# Side-chain replacements in a nanobody directed at an ester cyclase

How can a protein grip a surface made of greasy side chains and exposed peptide backbone? Nonpolar groups need partners of the right shape, while polar groups need hydrogen bonds to repay the cost of shedding water. This was the problem posed by a patch of loops, strands and helices on an ester cyclase from Actinomycetes. Every structure here, and the effect of every sequence change, was computed rather than measured.

Target sequence: MTDLRELQRAVQQAWSGQRWDAWRATCADGYTFDPGIGVPLDLEQTMLWNIATFTAFPDFSEVVRHVYIDGNTVITEVLGQGGSAGEFRLFGSTLIPATGRRFELSYVKVLVFDERGLVIEDRQYQDWGSVRAQLGAV

Starting nanobody: EVQLVESGGGLVQAGGSLRLSCVASGITYNLDVAAWYRQPPGNERDWVATIIGGLKKYADSVKGRFTVSRDNAKNTLYLQMNSLEPEDTATYYCWDFLLNIWGQGTLVTVSS

Structure prediction before any mutation:
């Protein structure tokens, strides 16, 4: 029997620890990630997102505030924070410049698990405008 | 204040081409994460194309016919539309992800 709370925790711990082999093992074939842009990134594109995140914010950390489960879907309310120590570069462009400032953001993550307990759909909803304003990158 | 303004719409015969422009004003960054959507008459707004840095993604219905691009020196997003079909008739909107803002739209009508 699959315990979705334990599965979500394992995904988050692997991601937060930058344990990328472990994290990739939590993802199903056909995994997609939408960071709030309205179109899915595939697994390899998401790996670039993950690397870009910790390159820009090496001390980024998350605290799960609330967990909601419906069927095979786990929704978490998350408090994240980090300091800007590099550019957030993705697909050949700098999306957030390095500023040396810190940010804190409450956001929502949605993980849909397949019948094997692997993540098949990953969605994130956050206020990028707030992040940019706190970092002085408006 | 930040504004997105689309232009280049109009009436075109099926099989024709049209280039839409979306000019951003009041921003201090490039349109590096932006998209085109369209709303056919009486229907919901549909995704057309997205640019994310150097990555470009297209709806299946427009692949091979439409190309999204940008000119950072002019803060302008483009949509080159070739081999237009009557089903492409819609109001076309550009969207900026970072500020979550939309333009006012430009109408494209494709006649048979």
């Amino acid at each position: 029997m699959t315990d979705l709370r334990e599965l979500q925790r394992a995904v988050q711990q692997a991601w937060s620890g930058q344990r990328w082999d472990a994290w990739r093992a939590t993802c199903a074939d056909g995994y997609t990630f939408d960071p709030g842009i309205g179109v899915p990134l595939d697994l390899e594109q998401t790996m670039l997102w993950n690397i870009a995140t910790f390159t820009a914010f090496p001390d980024f950390s998350e605290v799960v505030r609330h967990v909601y489960i419906d069927g095979n879907t786990v929704i978490t309310e998350v408090l994240g924070q980090g300091g800007s120590a590099g550019e957030f570069r993705l697909f050949g462009s700098t999306l957030i410049p390095a500023t040396g400032r810190r940010f804190e953001l409450s956001y929502v993550k949605v993980l849909v698990f397949d019948e094997r307990g692997l993540v098949i759909e990953d969605r994130q909803y956050q206020d990028w405008g707030s992040v940019r304003a706190q970092l002085g990158a408006v | 204040e930040v504004q997105l303004v689309e232009s280049g719409g109009g009436l075109v015969q099926a099989g024709g081409s049209l280039r839409l422009s979306c000019v951003a004003s009041g921003i201090t960054y490039n349109l590096d994460v932006a998209a085109w959507y369209r709303q056919p008459p009486g229907n919901e707004r549909d995704w057309v194309a997205t640019i994310i840095g150097g990555l470009k993604k297209y709806a299946d219905s427009v692949k091979g016919r439409f190309t999204v691009s940008r000119d950072n020196a002019k803060n302008t997003l483009y949509l080159q539309m070739n081999s237009l079909e009557p089903e492409d008739t819609a109001t076309y909107y550009c969207w900026d992800f970072l500020l979550n803002i939309w333009g006012q739209g430009t109408l494209v009508t494709v006649s048979s």

Numbering runs sequentially along each chain, with no antibody scheme. Residues belong to the nanobody unless labelled as the target's, and CDR1, CDR2 and CDR3 are its binding loops. Each step was built on the running best, initially the starting design.

## Step 1: V33L

V33, in CDR1, rested against target L95. It would seem that V33L left predicted affinity for the target lower. Leucine reached target I37 as well as L95, so the contacts did not explain the loss, and the starting design was kept.

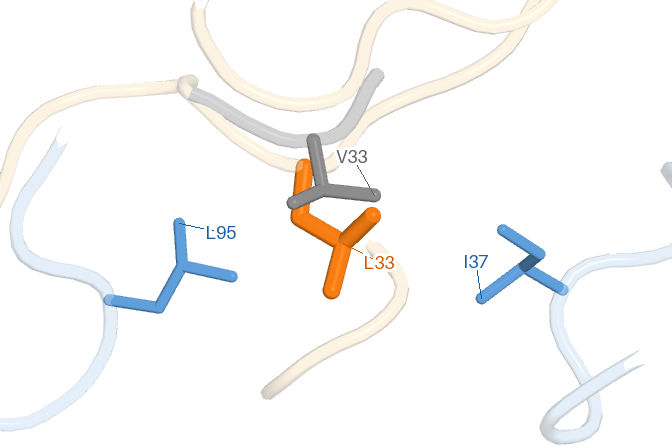
V33L beside target I37 and L95, with the old side chain gray, the new one orange and target residues blue. In every panel, a dashed line is a polar contact in that particular model; the text counts only contacts that most of the models share.

## Step 2: Y29F/V33L/G54E/F97V

In CDR1, Y29 grazed target R132 and V33 met target L95. The backbone of G54 (CDR2) hydrogen-bonded to that of target F91, while F97 (CDR3) covered target G36, I37 and W128. For this variant, predicted affinity relative to the running best rose, and all four replacements were carried forward.

F29 had no lasting contact, L33 added target I37, E54 preserved the backbone bond, and V97 retained only target I37. No single replacement could be credited, but since V33L alone had been unfavorable, the gain presumably depended on its companions.

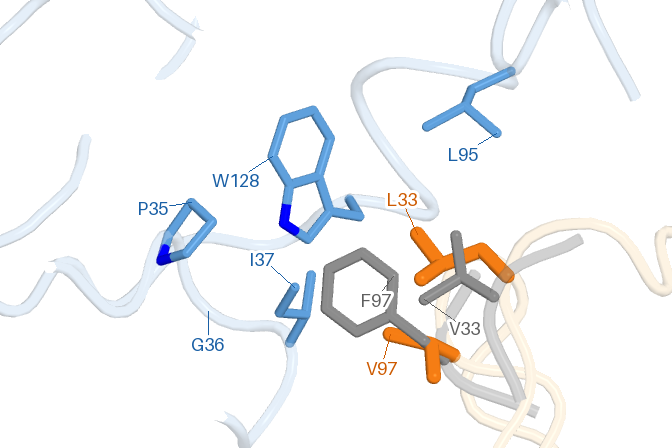
F97V and V33L with target G36, I37, L95 and W128.

## Step 3: E54W

E54 held target F91 through a backbone-to-backbone hydrogen bond. Seemingly, the E54W variant's modelled affinity was about the same as that of the running best, so glutamate stayed.

Tryptophan kept the bond and added packing and another hydrogen bond at target F91. Elsewhere, D32 gained a bond to target S93 and L98 lost its bond to target G129. These changes may have cancelled, or the side chain at 54 may matter little.

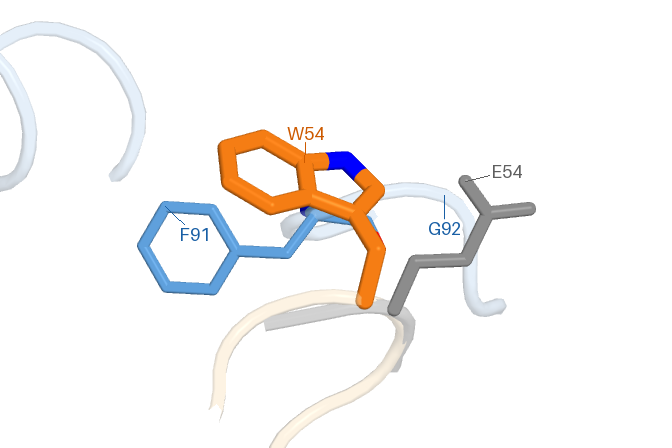
E54W near target F91 and G92.

## Step 4: G53E

G53, in CDR2, lightly brushed target L90, F91, S93 and L95. It would seem that G53E left predicted affinity far lower. The variant had no reliable pose and was dropped. Glycine fits tight spaces and unusual backbone angles, and glutamate probably could not do the same.

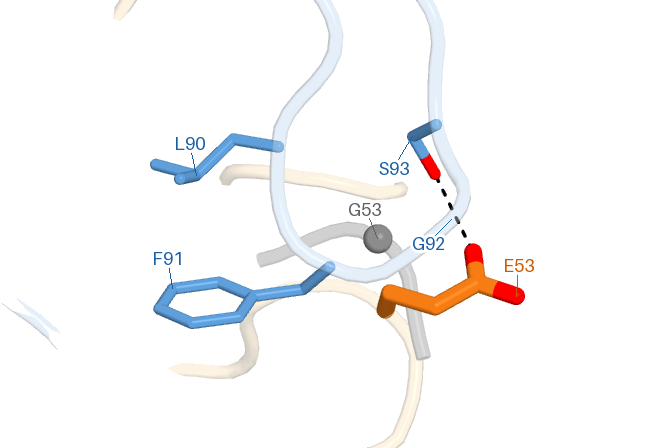
G53E with target L90, F91, G92 and S93.

## Step 5: I52L/G53E/E54D/L98N

In CDR2, I52 lay against target F91, G53 skimmed the stretch around it, and E54 bonded to its backbone. L98, in CDR3, pressed on target W128 and R132 and made a backbone bond with target G129. For this variant, computed affinity fell far below the running best.

No trustworthy complex emerged. G53E had done as much alone, so little could be learned about the other three replacements.

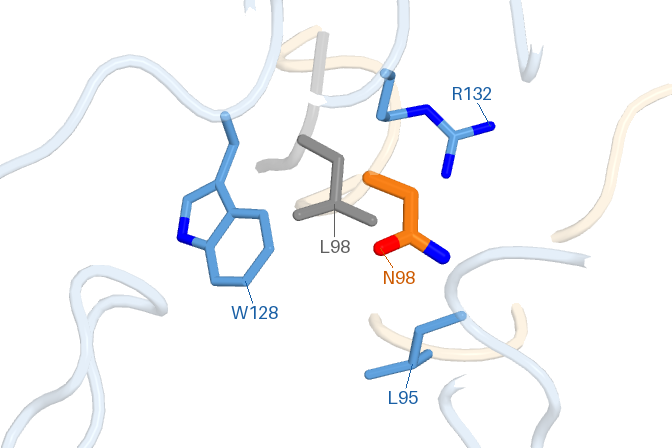
L98N with target L95, W128 and R132.

## Step 6: L55R

L55, in CDR2, leaned on target Q45 and F91. Seemingly, the L55R variant's predicted affinity was much lower than that of the running best. Its placement on the target was uncertain. Arginine likely brought a strongly hydrated charge to a spot better served by a compact nonpolar group.

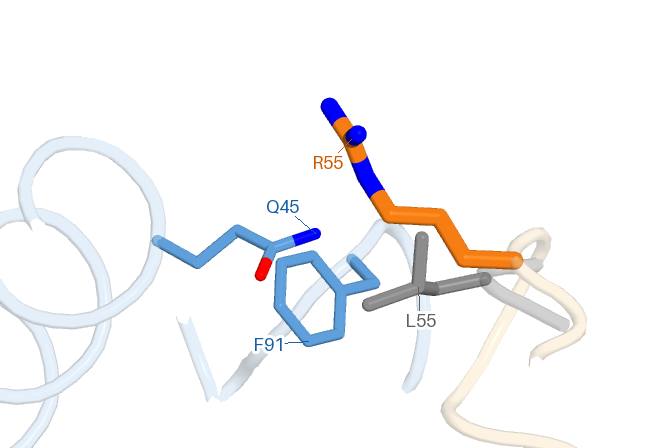
L55R beside target Q45 and F91.

## Step 7: N30D/L33F/E54M/L98V

In CDR1, N30 just reached target L95, and L33 bridged target I37 and L95. E54 bonded to the backbone of target F91, while L98 contacted target W128, G129 and R132. It would seem that these replacements left modelled affinity lower, and none was kept.

D30 grazed target R132, M54 maintained the backbone bond, and D32 gained a bond to target S93. However, F33 lost target I37 and the shorter V98 lost target W128. Reduced nonpolar packing was a plausible cause, though its share could not be separated.

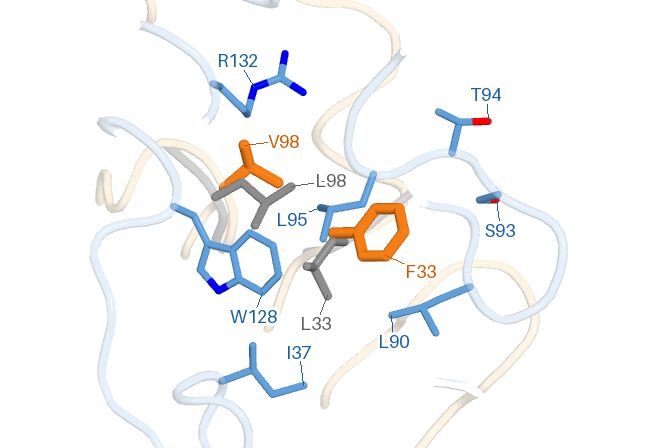
L98V and L33F with target I37, L95, W128 and R132.

## Step 8: N30G

N30 made only a glancing contact with target L95. For the N30G variant, predicted affinity rose, and it became the running best.

Glycine had no persistent contact of its own, but neighboring F29 now settled against target P97. Removing the side chain may have let CDR1 bend into a shape that presented this ring better.

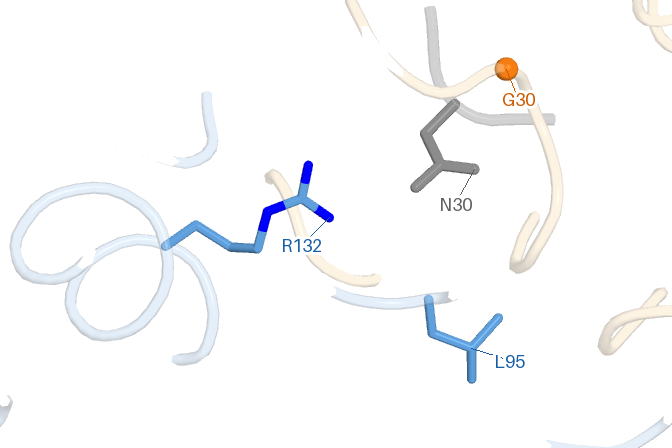
N30G near target L95 and R132.

## Step 9: F29L/D32Y/I52R/W95R

F29 lay on target P97 and A137, D32 hydrogen-bonded to target S93, and I52 met target F91. The nanobody's W95, in CDR3, scarcely reached target I37. Seemingly, this variant's computed affinity was far lower than that of the running best.

It could not be placed with confidence. Two charges replacing nonpolar groups, together with a bulky ring at 32, offered several possible causes.

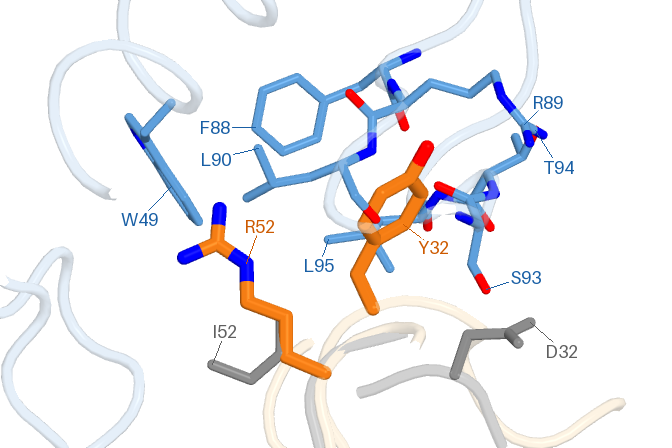
I52R and D32Y, with the variant overlaid on the earlier design's pose, near target L90, S93 and L95.

## Step 10: L98Y

L98 nestled among target L95, W128 and R132, with its backbone bonded to target G129. It would seem that L98Y left predicted affinity much lower, so leucine remained.

Tyrosine kept target G129 and R132 and bonded to the backbone of target L95, but stopped packing against target L95 and W128. I52 and E54 gained contacts, while D32 lost its packing on target S93. A flat ring probably filled this site less well than branched leucine, despite the new hydrogen bond.

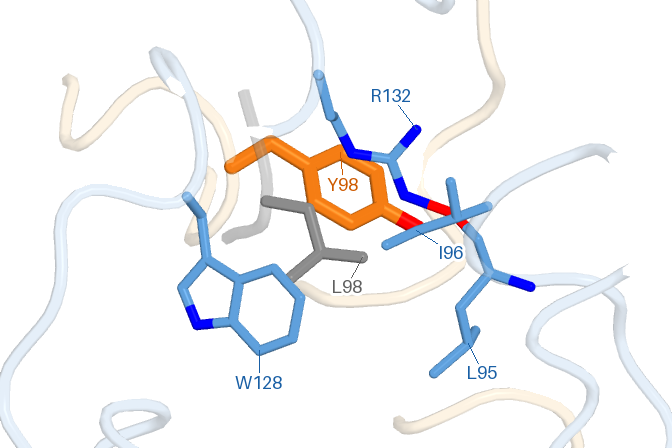
L98Y with target L95, I96, W128 and R132.

## Step 11: T28N/F29S/I52L/E54D

T28, in CDR1, bonded to the backbone of target V138, and F29 covered target P97 and A137. I52 and E54 both engaged target F91. For this variant, modelled affinity fell below the running best.

L52 added target L95 and D54 kept the backbone bond, but N28 and S29 had no stable contacts. K57 lost its bond to target Q45, and R70 and D32 lost interactions with target S93. A loosened CDR1 may have contributed, although no replacement was isolated here.

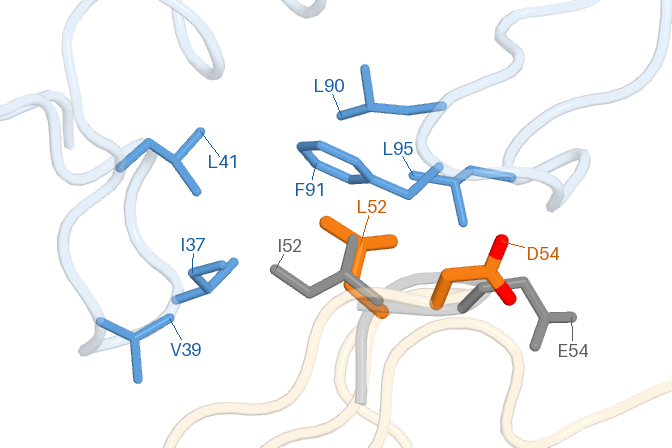
I52L and E54D with target L90, F91 and L95.

## Step 12: G53T

G53 sat in faint contact with target L90, F91 and S93. Seemingly, the G53T variant's predicted affinity was far lower than that of the running best, and glycine stayed.

Threonine bonded to the backbones of target L90 and F91 and packed against target S93 and L95. Yet E54 lost its backbone bond, and D32 and R70 lost interactions with target S93. As with glutamate, a side chain here probably disrupted the close fit of CDR2.

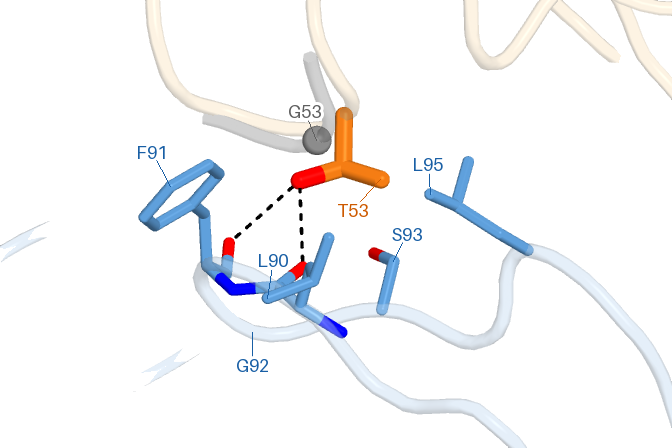
G53T among target L90, F91, S93 and L95.

## Step 13: D32N

D32, in CDR1, touched and hydrogen-bonded to target S93. It would seem that D32N left computed affinity higher, and asparagine joined the running best.

N32 bonded to the backbone of target T94 and rested on target L95, while R70 gave up its bond to target S93. A neutral amide can donate hydrogen bonds and costs less to desolvate than a carboxylate, which plausibly suited this partly nonpolar strand.

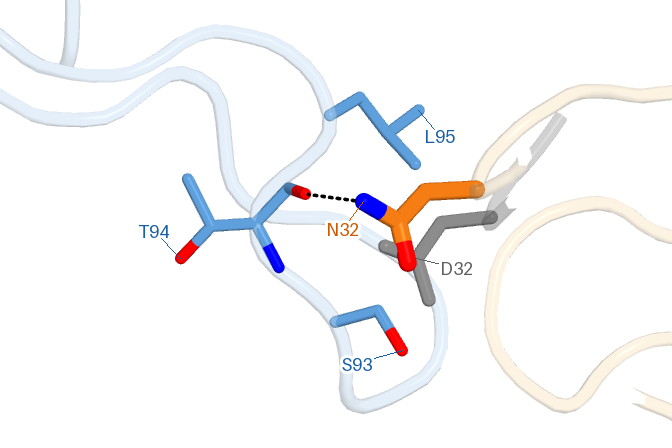
D32N alongside target S93, T94 and L95.

## Step 14: T50S/I52W/L98N/L99N

In CDR2, T50 met target V39 and I52 met target F91. In CDR3, L98 contacted target L95, I96, W128, G129 and R132, while L99 lay against target R132 and V138. For this variant, predicted affinity fell steeply relative to the running best.

The nanobody shifted on the target. S50 bonded to target G38, W52 spread over a patch including target W49 and L90, and N98 bonded to target S93 and T94. N99 only grazed target R132, and F29, N32 and W47 lost contacts. Extra bulk in CDR2 and two polar substitutes in CDR3 may together have unseated the earlier fit.

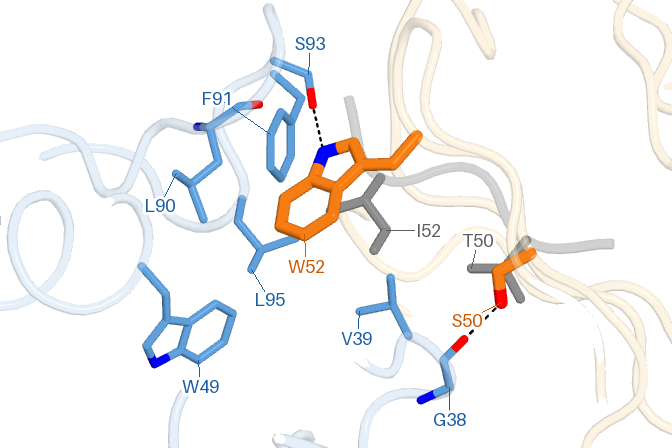
I52W and T50S with target G38, V39, W49, L90 and F91.

## Step 15: L33P

L33 rested on target I37. Seemingly, the L33P variant's modelled affinity was much lower than that of the running best.

Proline touched target L95 instead. F29 left target P97, and the bonds from N32 to target T94 and from L98 to target G129 disappeared. Proline's constrained backbone probably distorted CDR1, with effects reaching CDR3.

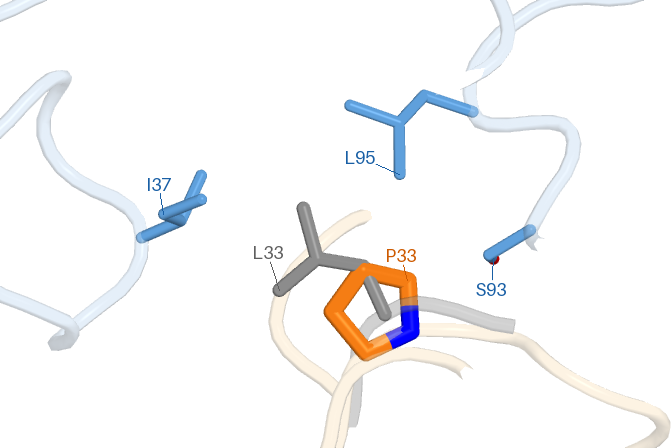
L33P near target I37, S93 and L95.

## Step 16: I52Y/G53M/K57S/V97L

I52 and G53 lay at the target stretch around F91. K57, also in CDR2, touched target V39 and bonded to target P40 and Q45, while V97 met target I37. It would seem that these replacements left predicted affinity far lower.

No dependable pose was found. Losing G53 was a likely contributor, given the earlier single replacements, but the others could also have mattered.

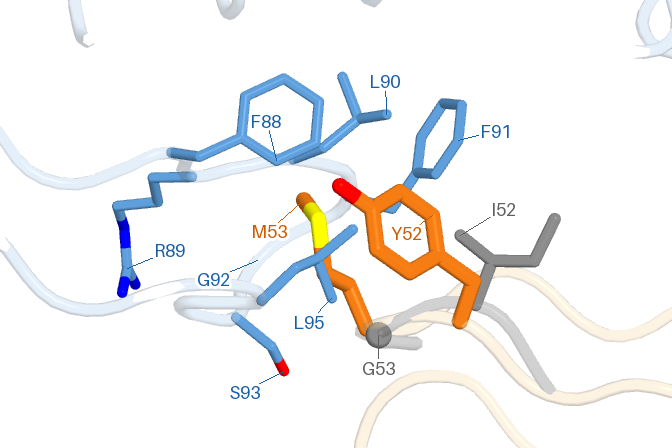
I52Y and G53M, with the variant superimposed on the earlier design's pose, near target L90, F91 and S93.

## Step 17: I52L/E54T/L98Y/L99V

I52 and E54 engaged target F91, L98 filled the site around target L95, I96 and W128, and L99 touched target R132 and V138. For this variant, computed affinity fell far below the running best.

L52 and T54 added contacts around target F91, and F29 reached target A137. However, Y98 retained only target G129 and R132, V99 had no lasting partner, and L55 lost target Q45. L98Y had been very costly alone and probably contributed again.

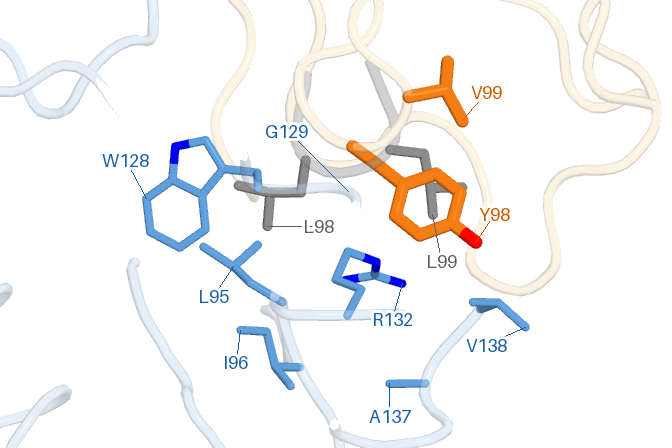
L98Y and L99V with target L95, W128, R132 and V138.

## Step 18: I52L

I52 packed against target F91. Seemingly, the I52L variant's predicted affinity was lower than that of the running best, so isoleucine stayed.

Leucine added target L95, but distant L99 lost target V138. Moving the side-chain branch may have nudged the whole nanobody, though the contacts gave no firm explanation.

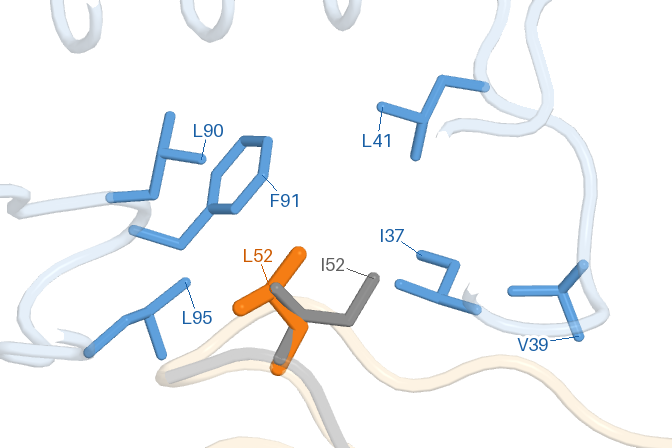
I52L with target L90, F91 and L95.

## What this target asks of a binder

The best design overall came from step 13 and carried Y29F/N30G/D32N/V33L/G54E/F97V. It had a confidently modelled interface and far higher predicted affinity than the start.

Its sequence: EVQLVESGGGLVQAGGSLRLSCVASGITFGLNLAAWYRQPPGNERDWVATIIGELKKYADSVKGRFTVSRDNAKNTLYLQMNSLEPEDTATYYCWDVLLNIWGQGTLVTVSS

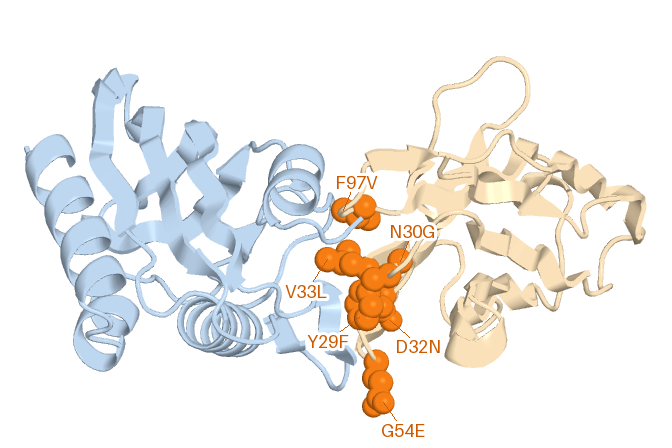
The whole final complex, with the target pale blue, the binder pale orange and side chains that differ from the start as orange spheres.

The predictions favored nonpolar side chains of closely matched shape: I52 and L55 against target F91, and L98 among target L95, I96, W128 and R132. Supporting contacts, whose individual worth was less certain, came from F29 on target P97, L33 and V97 on target I37, W47 and T50 on target V39, and L99 on target R132 and V138.

Among polar contacts, the predictions favored a neutral amide at 32, bonded to the backbone of target T94. Backbone bonds from 54 to target F91 and from 98 to target G129 completed the interface, along with those from K57 to target P40 and Q45. Position 54 accepted both glutamate and tryptophan.

Glycine was preferred at 30 and especially at 53. The predictions argued against a side chain at 53, leucine at 52, arginine at 55, tyrosine at 98 and proline at 33. Added contacts often accompanied lower predicted affinity, so a replacement was best judged by what happened across the whole interface.